# Designing a minibinder against an acyl carrier protein

How can a small protein cover an oily patch surrounded by charges? That was the problem posed by this site on an acyl carrier protein from Streptomycetaceae. Burying nonpolar side chains is generally favorable, but stripping water from their charged neighbors is costly unless the binder offers something in return. All structures and binding effects described here came from computation rather than experiment.

Target sequence: MSIDNEAVEERVLRIVAAALRAAPGEDTPGPDTDLWSVGLDSLGSVSLMVGLEDEFGVEFPDSMLDRKTFSTVRSISEAIRSLVGSTVDQ

Starting binder, 70 residues: SFERMWEIALPLFLREGMSSEDIALELIRGVYPGDEEAVRAWERRLAGAGDDELLDVAREFAHRFYEANR

Structure prediction before any mutation:
Amino acid sequence: MSIDNEAVEERVLRIVAAALRAAPGEDTPGPDTDLWSVGLDSLGSVSLMVGLEDEFGVEFPDSMLDRKTFSTVRSISEAIRSLVGSTVDQ
Amino acid sequence: SFERMWEIALPLFLREGMSSEDIALELIRGVYPGDEEAVRAWERRLAGAGDDELLDVAREFAHRFYEANR
């Protein structure tokens, strides 16, 4: 079953907010907001990456484990959809 | 799993330009947030340590960080 785009971004946003320790609903980053500029740090990014893998049941390839892929909710969501879509296509 | 977290963390920190000492202290700060005395004590203890020892310490504190945030 394909995951709804809205559901993916909502789940990603929840995990991102936890990694940033943002108050619910007040400082929610937009889909293109640079997460590194609003408080994501190196250790927080590792927690985010692992949390996303656990949430979506995926494992990011080494080529995706970089600052660019995890810079925004949009780029994270695209990476997740790519991995989930690839699994579904098989 | 902790093994997966460490597998992600170490290369990422190295690509960020962190030295072995930087990595160990970053993880120690993660385990002792806001405890500057603890971090300084570890910094003194690790002064002059080789890369192997520094990364062993880093891995140990990464595990403690992982368990504290399960």

The binder initially engaged the target mainly through helix 1. Its M5, I8, A9 and F13 covered a patch formed largely by target L43, V46, M49, V50 and L65, while its R4 and E16 formed salt bridges with target E53 and R67, respectively. Each round mutated the best binder so far, called the parent, and was judged against it. Because mutations came in groups, each outcome belonged to the whole group.

## The rim near target R67 and D41

Round 1 tested E16D/E26V. Binder E16 had paired with target R67, and E26, on helix 2, had sat near the like charge of target D41. The predicted effect was negative. The binder shifted, D16 only grazed target W36, V26 brushed target D41, S42 and L43, and binder I8 lost target V46. Aspartate was probably too short to preserve the salt bridge, and any relief of repulsion did not compensate.

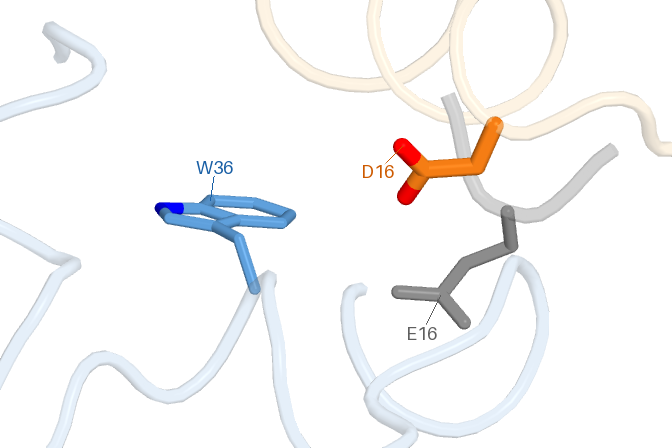
E16D near target W36, with the old binder laid onto the new pose, the old side chain in gray, the new one in orange and the target in blue. Dashes in these pictures mark polar contacts in a single prediction; only those that persist from model to model count as bonds in the text.

## The central face of helix 1

Round 2 combined L12F/E26T. Binder L12 had rested loosely against target S42, S45, V46, M49 and L65, while E26 still faced target D41. The result was a predicted gain, and this design became the parent. F12 settled against target W36, S42, S45, M49, L65 and D66, and T26 skimmed target L43, although binder R4 and M5 lost some packing. The ring plausibly filled space that leucine had left open, while threonine removed an unfavorable charge.

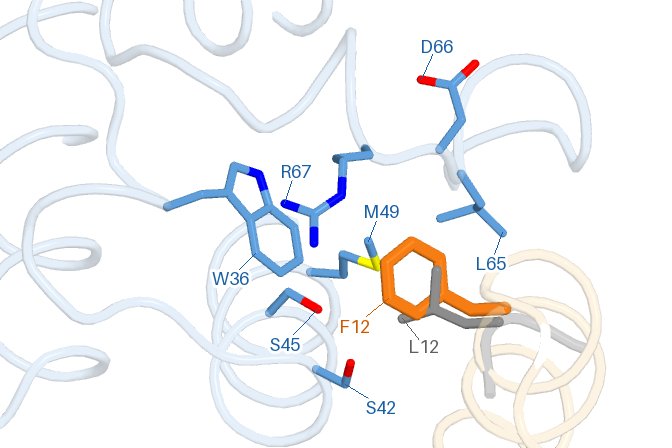
L12F among target W36, S42, S45, M49, L65, D66 and R67.

In round 3, the mutations were M5F/P11V. Binder M5 had touched target V50, and P11 had no stable partner. The predicted effect was positive, and both were carried forward. F5 spanned target V46 and V50, and V11 met target D62 and L65. Binder F12 exchanged target S45 for R67, while binder R15 gained contact with target S63 and a salt bridge to target D66. The ring may have covered the nonpolar patch better, and replacing proline, which cannot donate a backbone hydrogen bond, may have steadied the helix.

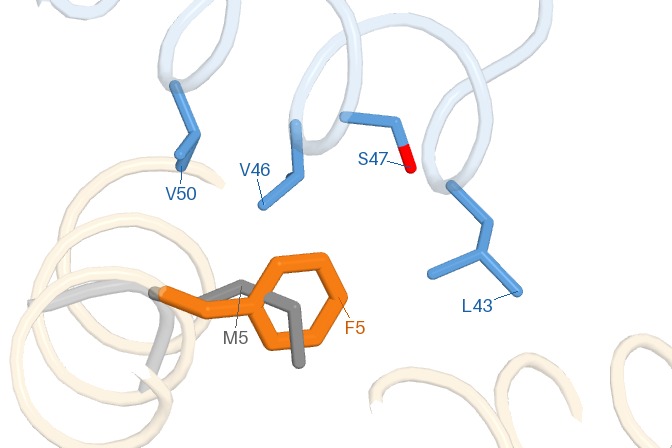
M5F beside target L43, V46, S47 and V50.

Round 4 introduced V11Y/E16W. In the parent, V11 lay against target D62 and L65, and E16 paired with target R67. A large predicted loss followed. Y11 kept valine's partners, and W16 leaned on target W36, S42 and R67 without a salt bridge, but binder F12 lost target S42 and R67. The bulky rings may have crowded F12 out of its preferred position.

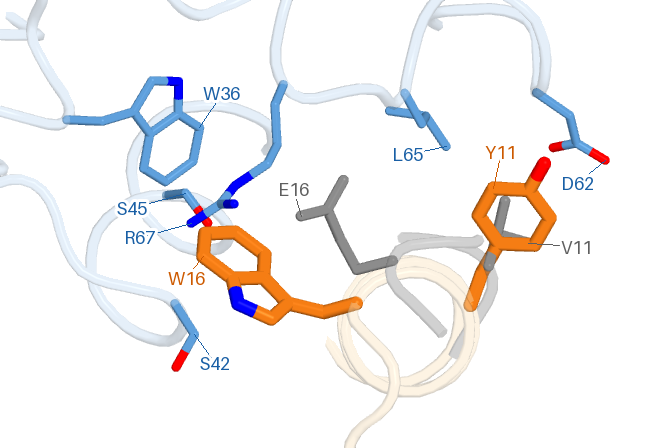
V11Y/E16W with target W36, S42, S45, D62, L65 and R67.

Round 5 made V11N/F13Y, replacing the valine beside target D62 and L65 and the ring covering target S42, L43 and V46. This gave a predicted loss. N11 hydrogen-bonded to target D62, and Y13 to the backbone of target S42 and L43. However, Y13 no longer packed against L43, and binder R15 lost its salt bridge. The new hydrogen bonds may not have repaid the cost of taking polar groups out of water.

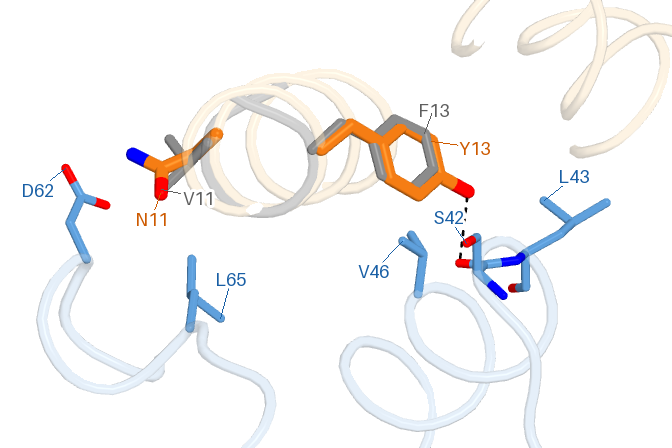
V11N/F13Y with target S42, L43, V46, D62 and L65.

F13I/M18R, in round 6, changed the same ring over target S42, L43 and V46, along with a loop methionine that made no lasting contact. The predicted effect was strongly negative. Neither new residue engaged the target steadily, although binder T26 now rested on target L43. Isoleucine, though hydrophobic, apparently lacked the reach of phenylalanine.

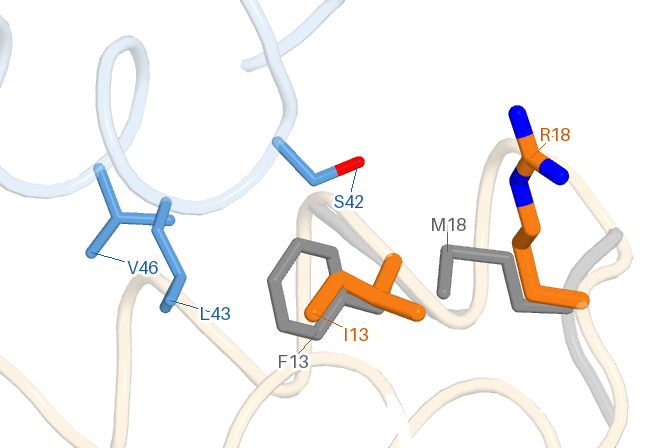
F13I/M18R with target S42, L43 and V46.

## Helix 1 and the neighboring helix 2

Round 7 tested V11H/F12W/L27M. Binder V11 had touched target D62 and L65; F12 had nestled among target W36, S42, M49, L65, D66 and R67; and L27, on helix 2, had met target L43. The outcome was a predicted loss. W12 remained well surrounded and hydrogen-bonded to target S45, and M27 kept leucine's contact. H11, however, only grazed its partners, and binder I8 lost target L65. The larger indole may have lifted its neighbors away.

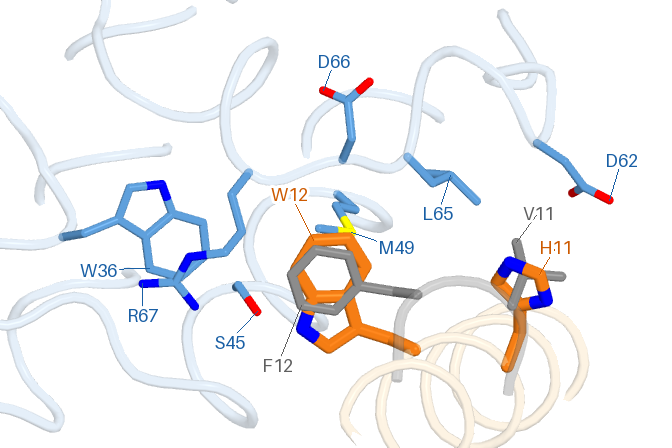
V11H/F12W among target W36, S45, M49, D62, L65, D66 and R67.

Round 8 revisited those positions, with the same parental contacts, through V11I/F12L/L27F. The predicted effect was negative. I11 kept only target L65, L12 held target M49, L65 and D66, and F27 stayed on target L43. Leucine seemed unable to span the surface out to target W36 and R67 as phenylalanine had, consistent with round 2.

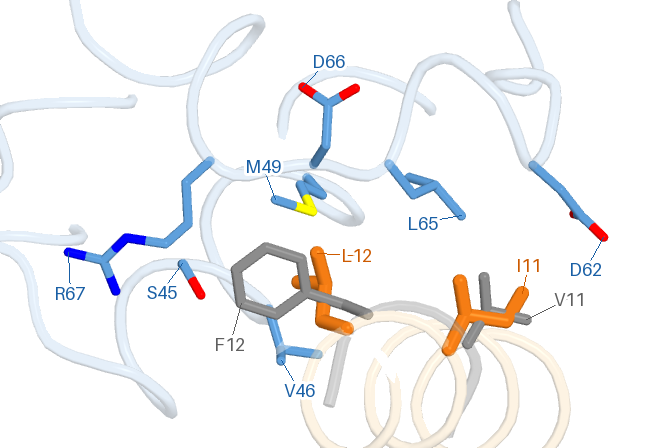
V11I/F12L among target S45, V46, M49, D62, L65, D66 and R67.

In round 9, V11L/L27V exchanged the aliphatic side chains facing target D62 and L65 on one side and target L43 on the other. The exchange brought a predicted loss. Both residues kept their partners, so their own contacts did not explain it. Binder F12 lost target S42, and binder R15 lost its links to target S63 and D66, suggesting a subtle change in how the helix sat.

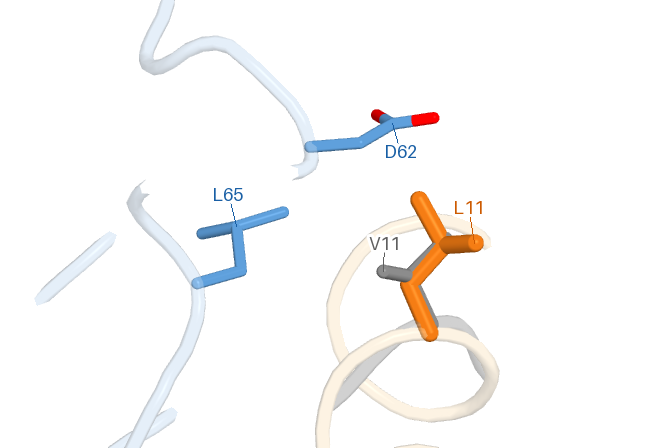
V11L beside target D62 and L65.

## The two ends of helix 1

Round 10 introduced R4Y/A9R. Binder R4 had formed a salt bridge with target E53, lain along target E59 and hydrogen-bonded to the backbone of target F60. Binder A9 had faced target V46. The predicted loss was large. The variant could not be placed reliably on the target, leaving its contacts unknown. Removing a positive charge from the acidic rim and adding a bulky one over the nonpolar patch could both have contributed.

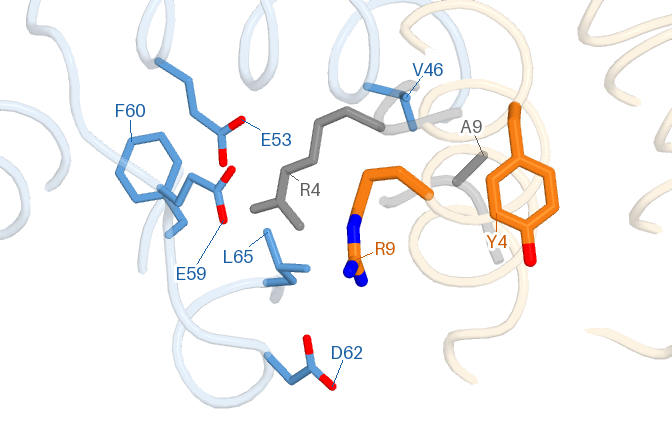
R4Y/A9R laid onto the parent's pose, with target V46, E53, E59, F60, D62 and L65.

Round 11 combined L14R/E16L/E36P. Binder E16 had paired with target R67, whereas binder L14 and E36, the latter on helix 3, had no regular contact with the target. The predicted effect was positive, and all three entered the parent. L16 lay against target S42, and R14 and P36 stayed out of contact. Binder F12 regained target S45, while binder R15 traded its salt bridge with target D66 for packing. The bridge to target R67 thus appeared dispensable here. Leucine may have fitted this edge better, or the other mutations may have acted through the binder's fold.

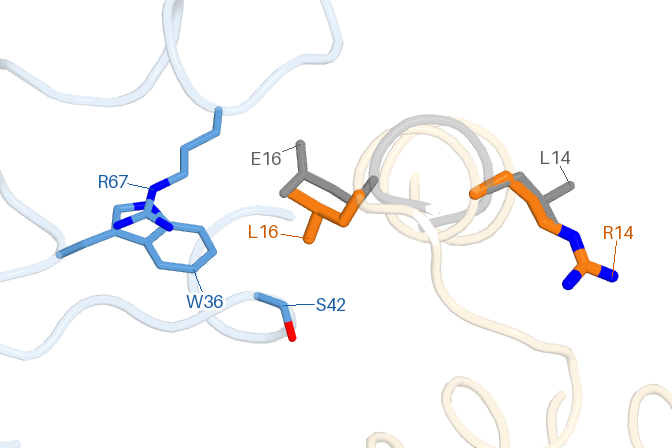
L14R/E16L with target W36, S42 and R67.

## The nonpolar patch and its acidic border

Round 12 made I8A/L27K. Binder I8 had sat against target V46, M49 and L65, while L27 by now only brushed target L43. A large predicted loss resulted, and no dependable binding arrangement emerged. Alanine probably left a gap at the center of the interface, and lysine may have brought a charge too close to nonpolar surface.

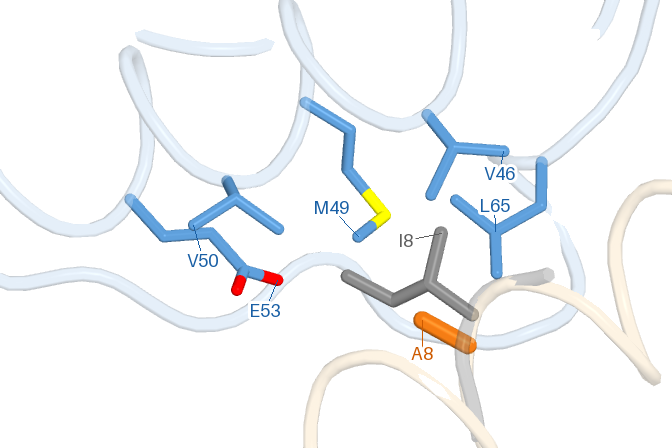
I8A with target V46, M49, V50, E53 and L65.

In round 13, F12M/F13K replaced adjacent rings. Binder F12 had contacted target W36, S42, S45, M49, D66 and R67, and F13 had covered target S42, L43 and V46. The predicted effect was negative. M12 reached target V46, M49, L65 and D66, but K13 found no stable partner. Flexible methionine seemed a partial substitute for a ring, whereas lysine was probably ill suited to the oily surface.

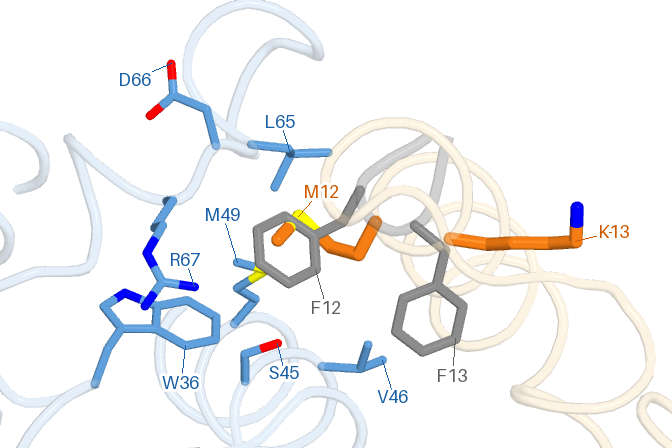
F12M/F13K with target W36, S45, V46, M49, L65, D66 and R67.

Round 14 tested R4V/A9I, altering the arginine that engaged target E53, E59 and F60 and the alanine over target V46. The pair produced a large predicted loss. V4 merely skimmed target V50 and E53. I9 kept alanine's contact, but binder I8 lost target L65 and binder F12 lost target S42 and S45. A new hydrogen bond from binder N69 to target R21 did not compensate. As in round 10, the cause could have been the missing arginine, added bulk at position 9, or both.

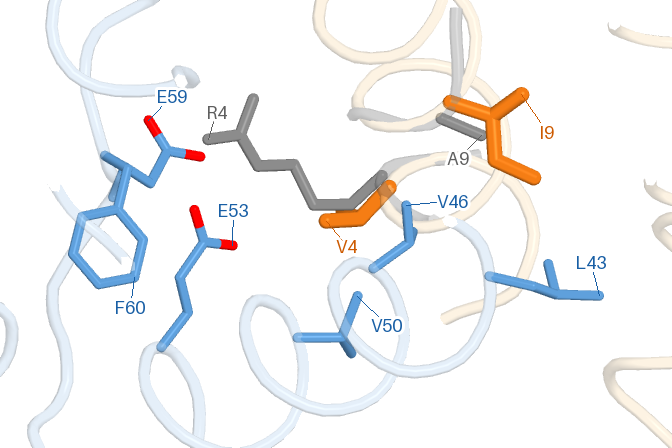
R4V/A9I with target L43, V46, V50, E53, E59 and F60.

I8R/F12A came in round 15. Binder I8 had covered target V46, M49 and L65, and F12 had occupied the surface around target W36, S45 and M49. The predicted effect was strongly negative. R8 formed salt bridges with target E53 and E59 and took over binder R4's hydrogen bond to the backbone of target F60, while A12 scarcely reached target V46 and L65. The added ion pairs apparently could not replace the lost nonpolar burial.

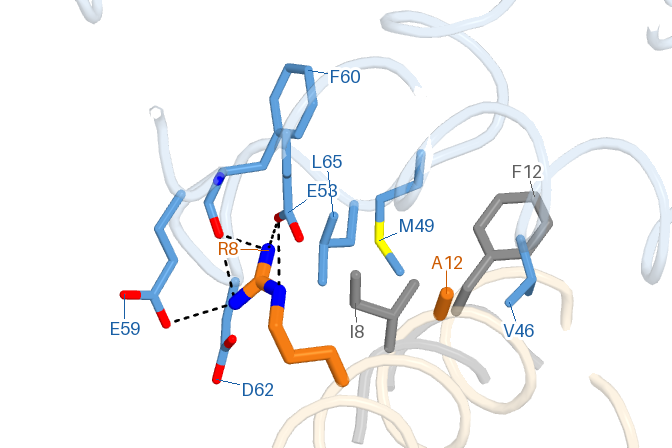
I8R/F12A with target V46, M49, E53, E59, F60, D62 and L65.

Round 16 made R4Y/F12H, changing the salt-bridge partner of target E53 and the ring beside target W36 and M49. The predicted loss was again large. Y4 hydrogen-bonded to target E53. H12 hydrogen-bonded to target S45 and the backbone of target L65, but lacked the packing against target W36, D66 and R67. A neutral tyrosine probably complemented the acidic rim poorly, and a smaller, more polar ring likely buried less nonpolar surface.

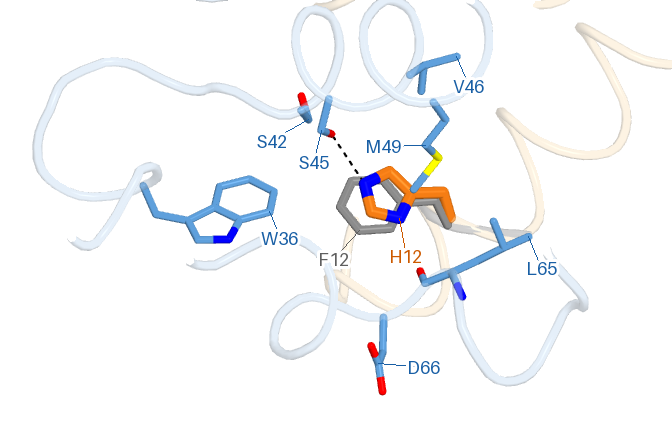
F12H among target W36, S42, S45, V46, M49, L65 and D66.

Round 17 introduced F12A/F13A/T26E. The two rings had covered the target from W36 and M49 across to L43, and binder T26 had lightly touched target S42 and L43. A strongly negative predicted effect followed. A12 only grazed target V46, and A13 had no lasting contact. E26 hydrogen-bonded to target S42 and lay against target L43, but returned a negative charge beside target D41. Lost packing and renewed repulsion were both plausible causes.

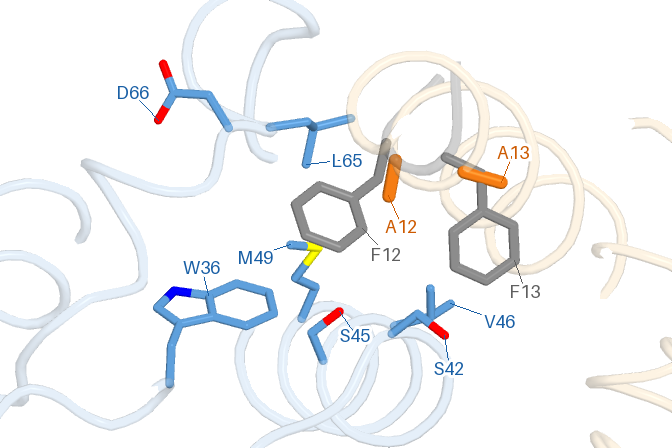
F12A/F13A with target W36, S42, S45, V46, M49, L65 and D66.

In round 18, F5V/F12K replaced the ring over target V46 and V50 and the ring against target W36, M49 and their neighbors. The result was a large predicted loss. The binder's position was too uncertain to assign contacts. Valine probably covered less of the patch, and lysine would have been costly to bury.

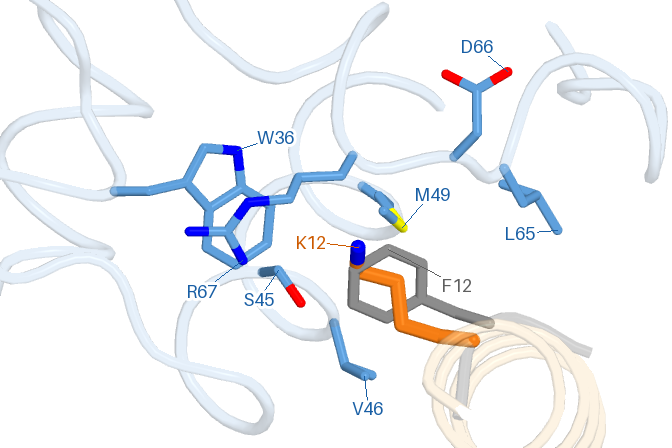
F12K with target W36, S45, V46, M49, L65, D66 and R67.

## The interface as a whole

The best design came from round 11. It carried M5F/P11V/L12F/L14R/E16L/E26T/E36P and showed a large predicted gain over the start, with a confidently modelled interface.

Final binder: SFERFWEIALVFFRRLGMSSEDIALTLIRGVYPGDPEAVRAWERRLAGAGDDELLDVAREFAHRFYEANR

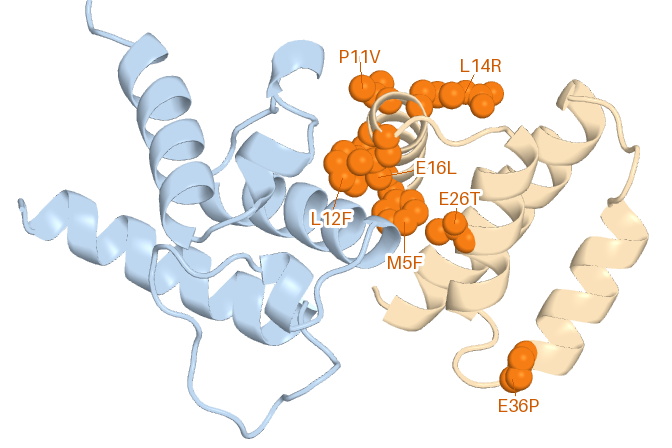
The final complex, with the target in pale blue, the binder in pale orange and the side chains that differ from the start as orange spheres.

The predictions favored a helix with a closely fitted nonpolar face. On the binder, this meant phenylalanine at position 12 against target W36 and M49, phenylalanines at 5 and 13 flanking target V46, and isoleucine at 8 over target V46, M49 and L65. They also favored compact neighbors, alanine at 9 and valine at 11, and an arginine at 4 for target E53 and the backbone of target F60. At the edges, the best design had leucine at 16 and a neutral threonine at 26.

Although no mutation was tested alone, the predictions argued against shrinking the central side chains or making them charged, enlarging positions 9 and 11, removing binder R4, or placing an acid near target D41. Designs that traded nonpolar fit for extra hydrogen bonds or salt bridges were repeatedly predicted to bind less well.